The target was a substrate-binding domain-containing protein from Actinomycetes, possibly one domain of it: MSGERAMRRLLERRPDVDAVLAASDQMAVGALGALRRAGRRVPDDVAVVGFDDAPVARQVRPRLTTVRQPAEDLGARLARELRACTGGRPNTERGVVLRTKLIIRESG
The starting binder was a 116-residue nanobody: QVQLVESGGGLVQPGGRLRLSCAASGFTSPPSAAQWYRQSPGTERELVAAILRPLGLTDYGDSVKGRFTISRDNAKTTVYLEMNSLKPEDTATYYCSAYHGGRQYWGRGTQVTVSS

A model of the two together, with the target as the first chain:
């Protein structure tokens, strides 16, 4: 279900909603569109948080607060290869700890 | 007018605790997100803790994780930072920040000094 349609249905069922966590940044962008058309201000009336920290999170207005997975999850093989080239130069032996990180912007 | 006012800073011994408060006024609705930042002289301002309206999601700087707790009241007009097990490295000016109307607002800061 698109983020826009999902948000419209949520507003019909819960007009008092004041915060939304979307499953992806793309869904969050759809939610922003639906909220704007419904006359709801983001973040003042409804806070919106996305997921992934995709490039679109910086391209929309308001810019999207989102959750960043470490780049290593998506390119773990690449990060290990880059770490091996870069991290192998000095006497490095520390492991890479993968973590989610909240990226705070204007939407949420 | 929109205003954020921090309080609760002071001088405390290592291992001590403090509770910072940030009172928000002039907001037409409760802030969607609130953060604490800190800055020592000669350093960049760094995120200490954040709390968001969706599900009360929180995040912390690595150096304070497990020692500091961000929270807010039921009306979401006051944001708190509980600081436990304080270290000299926590010495800084602590700033409250929040978004409103698509803009980020800042308080004037409150000084926390951790010294023996």

Residues were numbered sequentially along each chain as shown, not by an antibody scheme. All structures, contacts and binding outcomes described here were calculated by models; none was measured in an experiment.

The target site combined a greasy floor with a polar, charged rim. The floor included A19, V20, L21, A47, V49, T65, L102 and I104; around it lay D18, P43, D44, K101, R105 and E106. In the starting model, binder CDR2 covered much of the floor: L52 packed on T65 and L102, P54 on A19, V20 and V49, and L57 on L21. R53 formed a salt bridge with D18, and D59 formed one with K101. From CDR1, S29 hydrogen-bonded to the backbone of D44, S32 packed on P43 and A47, and Q35 packed on I104. In CDR3, Y99 lay against R105 and E106, while H100 and G101 hydrogen-bonded to D44.

The first mutant carried P54A, in CDR2, where the proline had packed on A19, V20 and V49. Predicted affinity was higher, and P54A entered the running best. A54 made only slight contact with A19 and V49, and packing by S32 on A47, A50 on I104 and H100 on D44 was lost. The contacts therefore did not explain the gain.

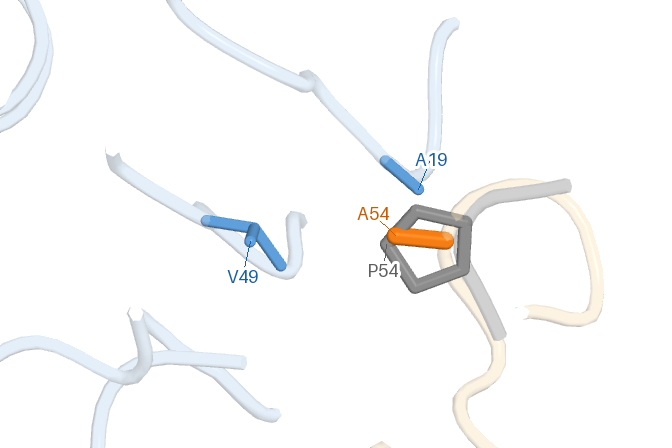
Close-up of P54A near target residues A19 and V49, with the old side chain in gray, the new one in orange and the target in blue. Each close-up shows one of several predicted models, with close polar atoms joined by dashes; some don't hold up in repeat predictions, and the text doesn't count them.

The next mutant paired S32L in CDR1 with L57I in CDR2. S32 had packed on P43 and G108, and L57 on L102. The pair was strongly disfavored by the calculation, and the running best was kept. Neither new side chain could be placed reliably. Leucine may have been too bulky and greasy for the position of S32, but the two mutations were not separated.

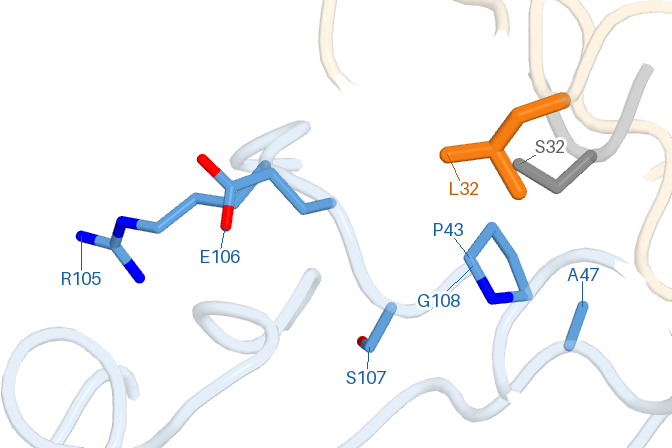
Close-up of S32L with target residues P43, A47, R105, E106, S107 and G108.

I51Q and L57Y, both in CDR2, were then combined. I51 had no steady target contact, while L57 packed on L102. The mutant was predicted to weaken binding and was not carried forward. Y57 kept L102 and added a hydrogen bond to T100, but the pose shifted: L52 exchanged I104 for T65, and D59 lost its salt bridge with K101. Losing that charge pair may have outweighed the new hydrogen bond.

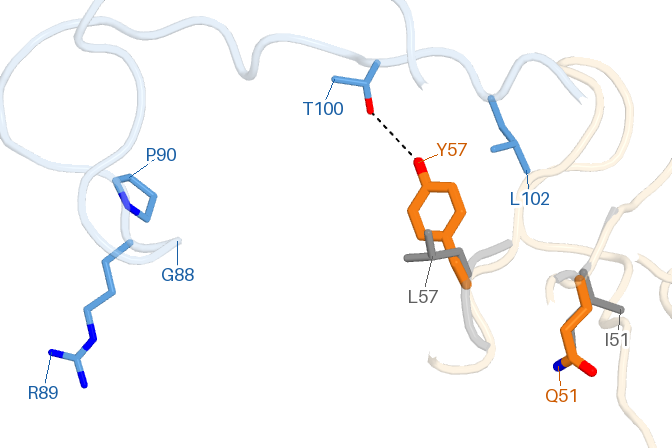
Close-up of L57Y and I51Q with target residues G88, R89, P90, T100 and L102.

L52F changed a single CDR2 residue, a leucine that had packed on L102 and I104. Predicted affinity was far lower, so L52 stayed. The model gave no trustworthy position for F52; the larger aromatic ring probably did not fit the space leucine had filled.

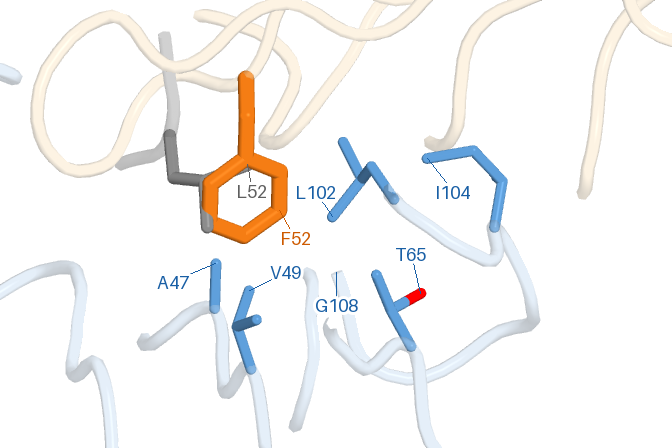
Close-up of L52F with target residues A47, V49, T65, L102, I104 and G108.

L55F, also in CDR2, replaced a leucine that had packed on L21. Predicted affinity was essentially unchanged, and the running best stayed as it was. F55 kept L21 and reached R83, A84 and C85, while A50 gained packing on I104. The larger ring plausibly explained the broader contact, which brought no predicted benefit by itself.

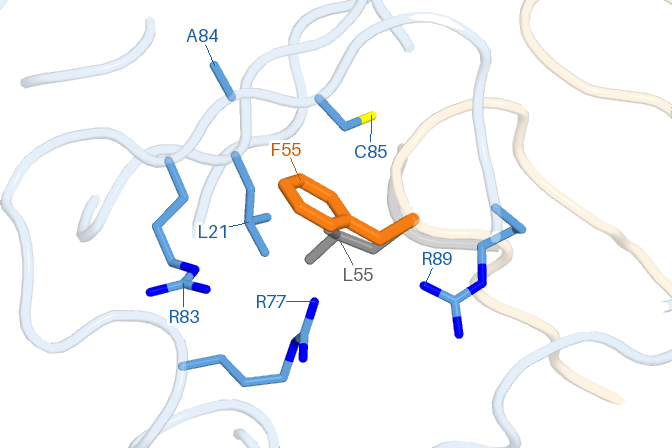
Close-up of L55F with target residues L21, R77, R83, A84, C85 and R89.

L52G and R53K altered neighboring CDR2 positions. L52 had packed on L102 and I104; the R53 side chain had hydrogen-bonded to the backbones of D18 and P43 and packed on D18. This mutant was predicted to weaken binding greatly and was dropped. No reliable interface was modelled. Glycine has no side chain with which to replace leucine's greasy contact, a likely part of the loss, although the share due to R53K remained unknown.

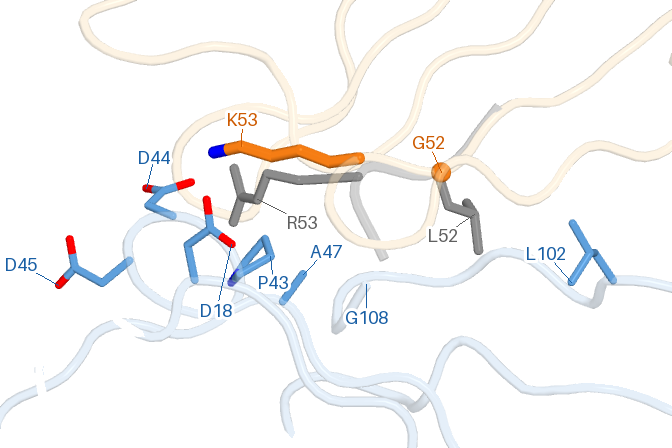
Close-up of R53K and L52G with target residues D18, P43, D44, D45, A47, L102 and G108.

S32F in CDR1 was joined by G101V in CDR3. S32 had packed on P43 and G108, and the backbone of G101 had hydrogen-bonded to D44. The calculation disfavored the pair by a wide margin, leaving the running best in place. Neither new residue had a dependable position. Both mutations added bulk, which may have disturbed close packing, but either one could have been responsible.

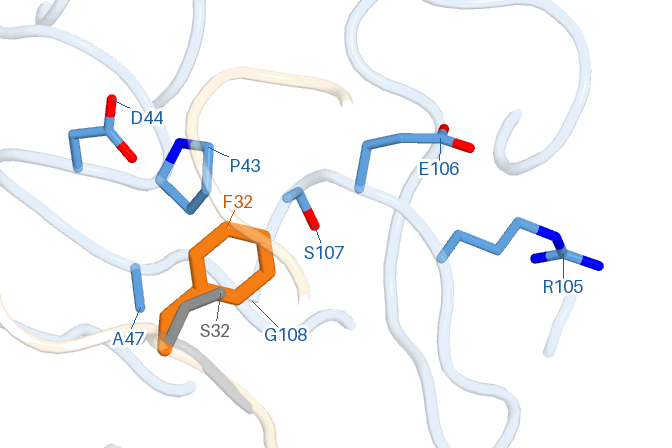
Close-up of S32F with target residues P43, D44, A47, R105, E106, S107 and G108.

S29Y in CDR1 and L55A in CDR2 came next. S29 had hydrogen-bonded to the backbone of D44, and L55 had packed on L21. No real change in affinity was predicted, and neither mutation was adopted. Y29 both hydrogen-bonded to D44 and packed on it, whereas A55 only grazed C85 and V96, and Y99 lost its packing on I104, R105 and E106. Tyrosine's larger polar side chain may have offset losses elsewhere.

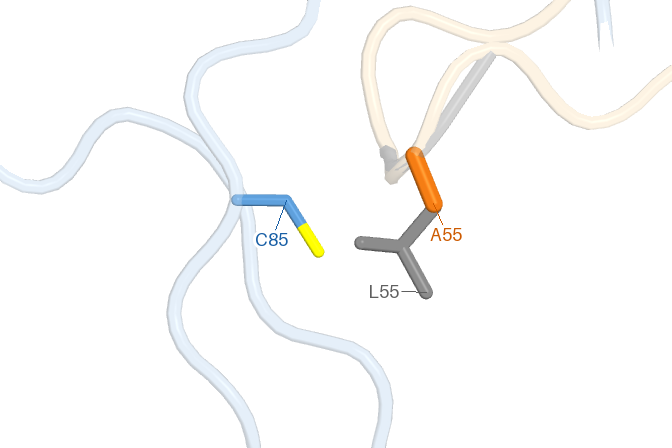
Close-up of L55A with target residue C85.

A33S in CDR1 was combined with L55F in CDR2. A33 had made slight contact with I104 and G108, and L55 had packed on L21. The pair was favored by the calculation, and both mutations joined the running best. S33 kept the same slight contacts. F55 now spread over A19, V20, L21, R83, A84 and C85, and L52 gained T65. Broad aromatic packing may have helped, but L55F alone had earlier made no difference, so the gain could not be assigned to it.

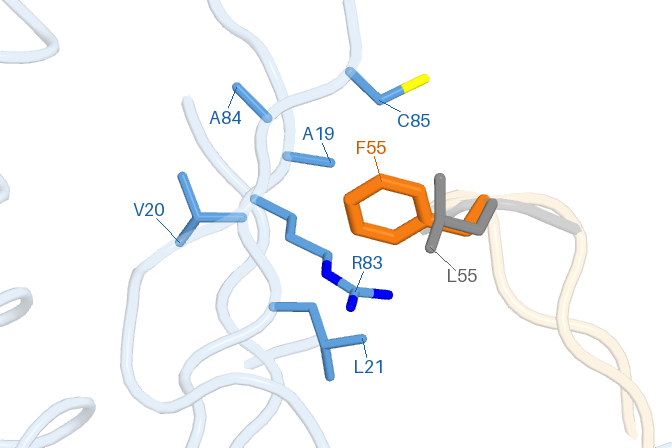
Close-up of L55F with target residues A19, V20, L21, R83, A84 and C85.

L57M in CDR2 and G102S in CDR3 were introduced together. L57 had packed on L98, and G102 had lightly touched P43 and E106. Predicted affinity was higher again, and both mutations were carried forward. M57 made only slight contact with V67 and L102, while S102 packed on E106. A small polar side chain suits an acidic neighbor, a possible reason for the gain, though the pair was never split.

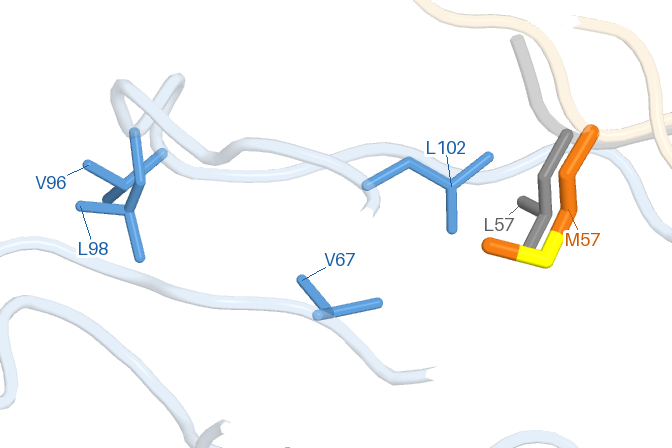
Close-up of L57M with target residues V67, V96, L98 and L102.

A50V and L52A changed two CDR2 residues. A50 had packed on I104, and L52 on T65, L102 and G108. Predicted affinity was much lower, and both changes were discarded. V50 held I104 and added L102, but A52 only brushed L102, I104 and G108. S33 and R53 gained contacts with I104, D44 and A47, while S32 lost G108 and F55 lost A84 and C85. The shortened side chain at position 52 probably left the floor poorly filled.

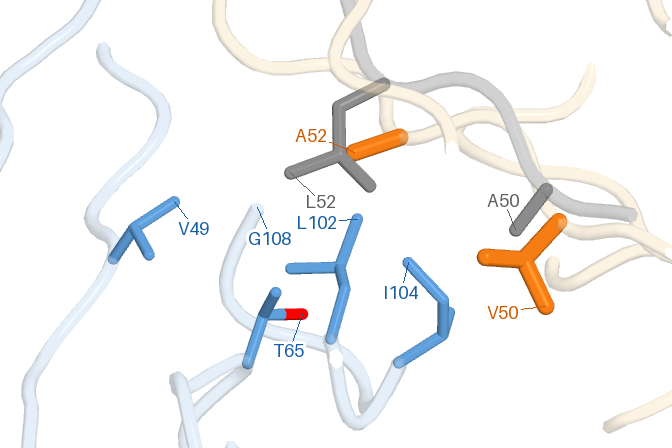
Close-up of L52A and A50V with target residues V49, T65, L102, I104 and G108.

S29Y and A50V were then paired. S29 had made only slight contact with D44, and A50 had packed on I104. The mutant was disfavored by the calculation, and the running best was retained. Y29 hydrogen-bonded to D44 and packed on it, V50 packed on L102 and I104, and M57 gained L102. However, L52 lost T65, and F55 lost A84 and C85. The added bulk may have displaced better packing nearby.

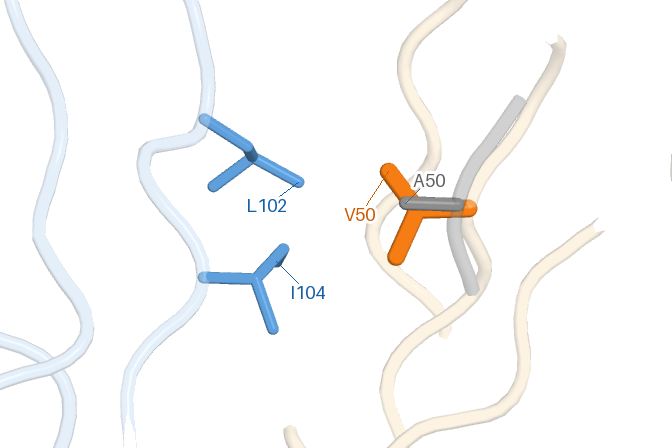
Close-up of A50V with target residues L102 and I104.

L52A was next combined with S102D in CDR3. L52 had packed on T65, L102 and G108, and S102 on E106. The pair was predicted to weaken binding severely and was rejected. A52 retained only L102, and D102 barely met E106. S33 gained I104, and R53 gained A47 and a backbone-to-backbone hydrogen bond with G108, but S32 lost G108. Lost greasy surface and the like charges of D102 and E106 were both plausible causes.

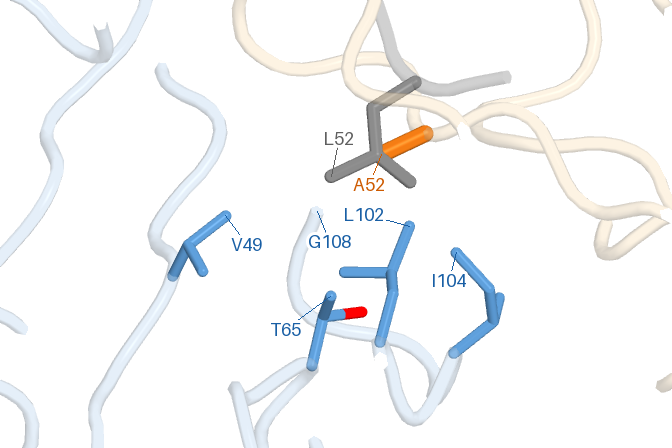
Close-up of L52A with target residues V49, T65, L102, I104 and G108.

L52A was also modelled alone, again replacing the leucine that packed on T65, L102 and G108. Predicted affinity still fell far below that of the running best, which was kept. A52 had only slight contact with L102, I104 and G108. New contacts from S33 to I104 and from R53 to A47 and the backbone of D44 did not compensate. With no other mutation present, the loss pointed to alanine being too small here.

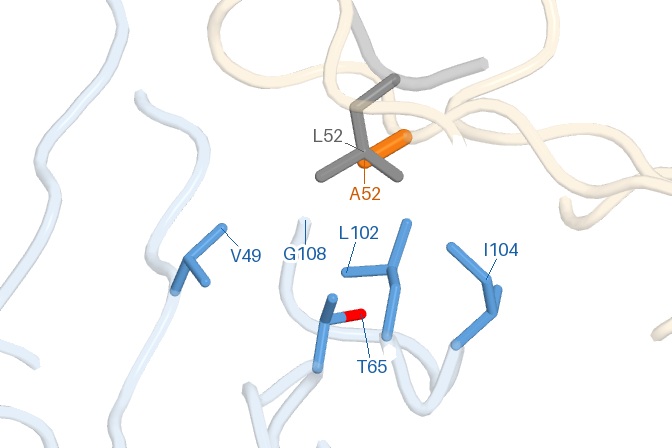
Close-up of L52A, modelled as a single mutation, with target residues V49, T65, L102, I104 and G108.

S29Y and S102D placed changes in CDR1 and CDR3. S29 had touched D44 slightly, and S102 had packed on E106. The calculation predicted weaker binding, so neither was accepted. Y29 packed on D44, L52 gained I104 and M57 gained L102, yet D102 kept only slight contact with E106. Repulsion between those two acids may have contributed.

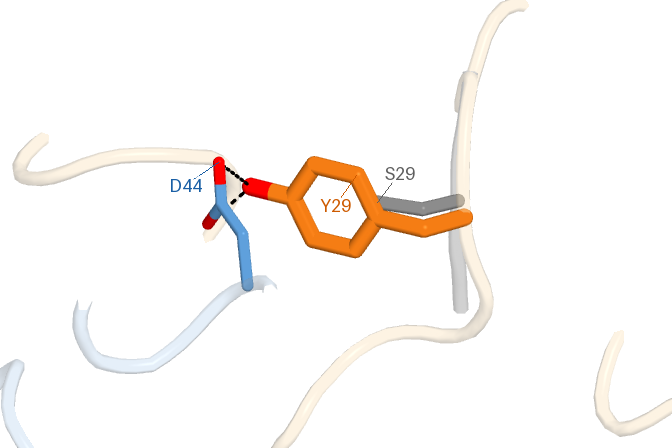
Close-up of S29Y with target residue D44.

S29Y was also joined to L52A. S29 had made slight contact with D44, while L52 had packed on T65, L102 and G108. This mutant was strongly disfavored, and the running best stood. Y29 hydrogen-bonded to D44 and packed on it, and R53 gained P43, A47 and the backbone of D44. A52, however, barely reached L102, I104 and G108, S32 lost G108, and F55 lost P90. The extra polar contacts evidently did not make up for the missing leucine.

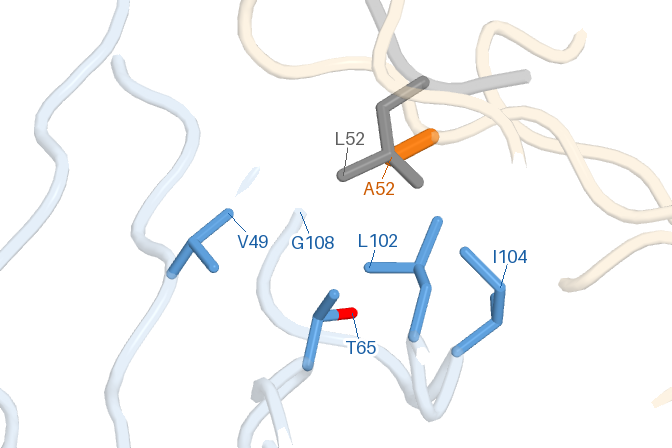
Close-up of L52A, modelled with S29Y, showing target residues V49, T65, L102, I104 and G108.

S32Y in CDR1 was paired with F55L in CDR2. S32 had packed on P43 and G108; F55 had covered A19, V20, L21, A84, C85 and P90. A large drop in affinity was predicted, and both original residues were kept. Y32 retained P43 but not G108, and L55 retained only L21. The smaller, nonaromatic leucine covered less surface, but the bulk of Y32 may also have contributed.

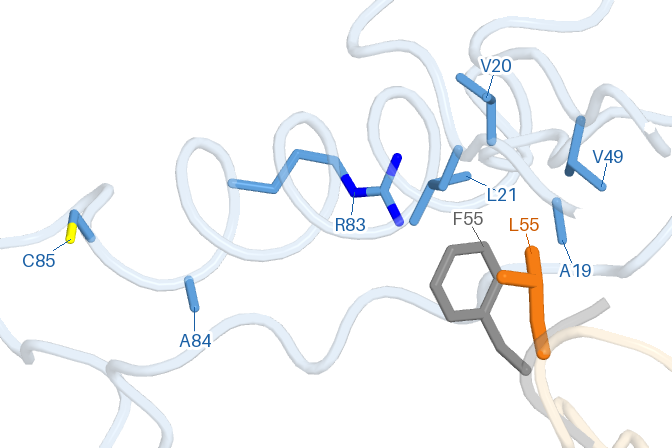
Close-up of F55L with target residues A19, V20, L21, V49, R83, A84 and C85.

The last mutant combined Q35L in CDR1 with D59T in CDR2. Q35 had packed on I104; D59 had packed on K101 and L102, formed a salt bridge with K101 and hydrogen-bonded to the backbone of L102. Predicted affinity was far lower, and neither mutation was kept. L35 still packed on I104, and T59 packed on L102 and I104, but the salt bridge was gone. Uncharged threonine could not replace aspartate's attraction to K101, a probable cause of much of the loss.

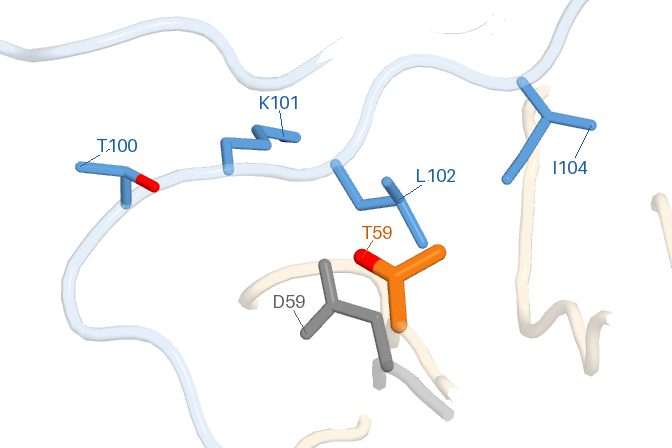
Close-up of D59T with target residues T100, K101, L102 and I104.

The overall best was therefore the running best after L57M and G102S, which also carried P54A, A33S and L55F: QVQLVESGGGLVQPGGRLRLSCAASGFTSPPSSAQWYRQSPGTERELVAAILRAFGMTDYGDSVKGRFTISRDNAKTTVYLEMNSLKPEDTATYYCSAYHGSRQYWGRGTQVTVSS
Its predicted affinity was far higher than that of the starting binder, although confidence in its modelled interface was only moderate.

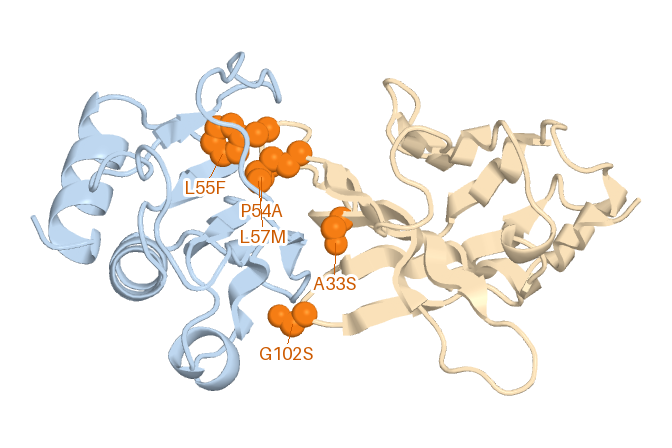
The whole final complex, with the target in pale blue, the binder in pale orange and the side chains that differ from the start shown as orange spheres.

For this target, the predictions favored a binder that fills the greasy floor and respects the charged rim. The clearest requirement was leucine at position 52, against T65, L102 and G108: phenylalanine and alanine each caused a large predicted loss as single mutations. At position 55, a broad aromatic residue gave the widest coverage, from A19 to P90, but its benefit appeared only alongside A33S. Position 54 favored alanine over proline, for reasons the contacts did not show.

Near K101, an acidic residue at position 59 looked important, and D62 added a second salt bridge in the final model; the evidence against D59T came from a pair. Beside E106, small, neutral serine at position 102 looked preferable to aspartate, again only from combined mutations. Position 32, against P43 and G108, appeared to need a small residue, since leucine, phenylalanine and tyrosine all appeared in strongly disfavored pairs. Tyrosine at position 29 repeatedly gained contact with D44 without a predicted improvement. The predictions thus advised against resizing L52, adding bulk at S32, removing the negative charge of D59 or placing one beside E106, and against counting new contacts as proof of stronger binding.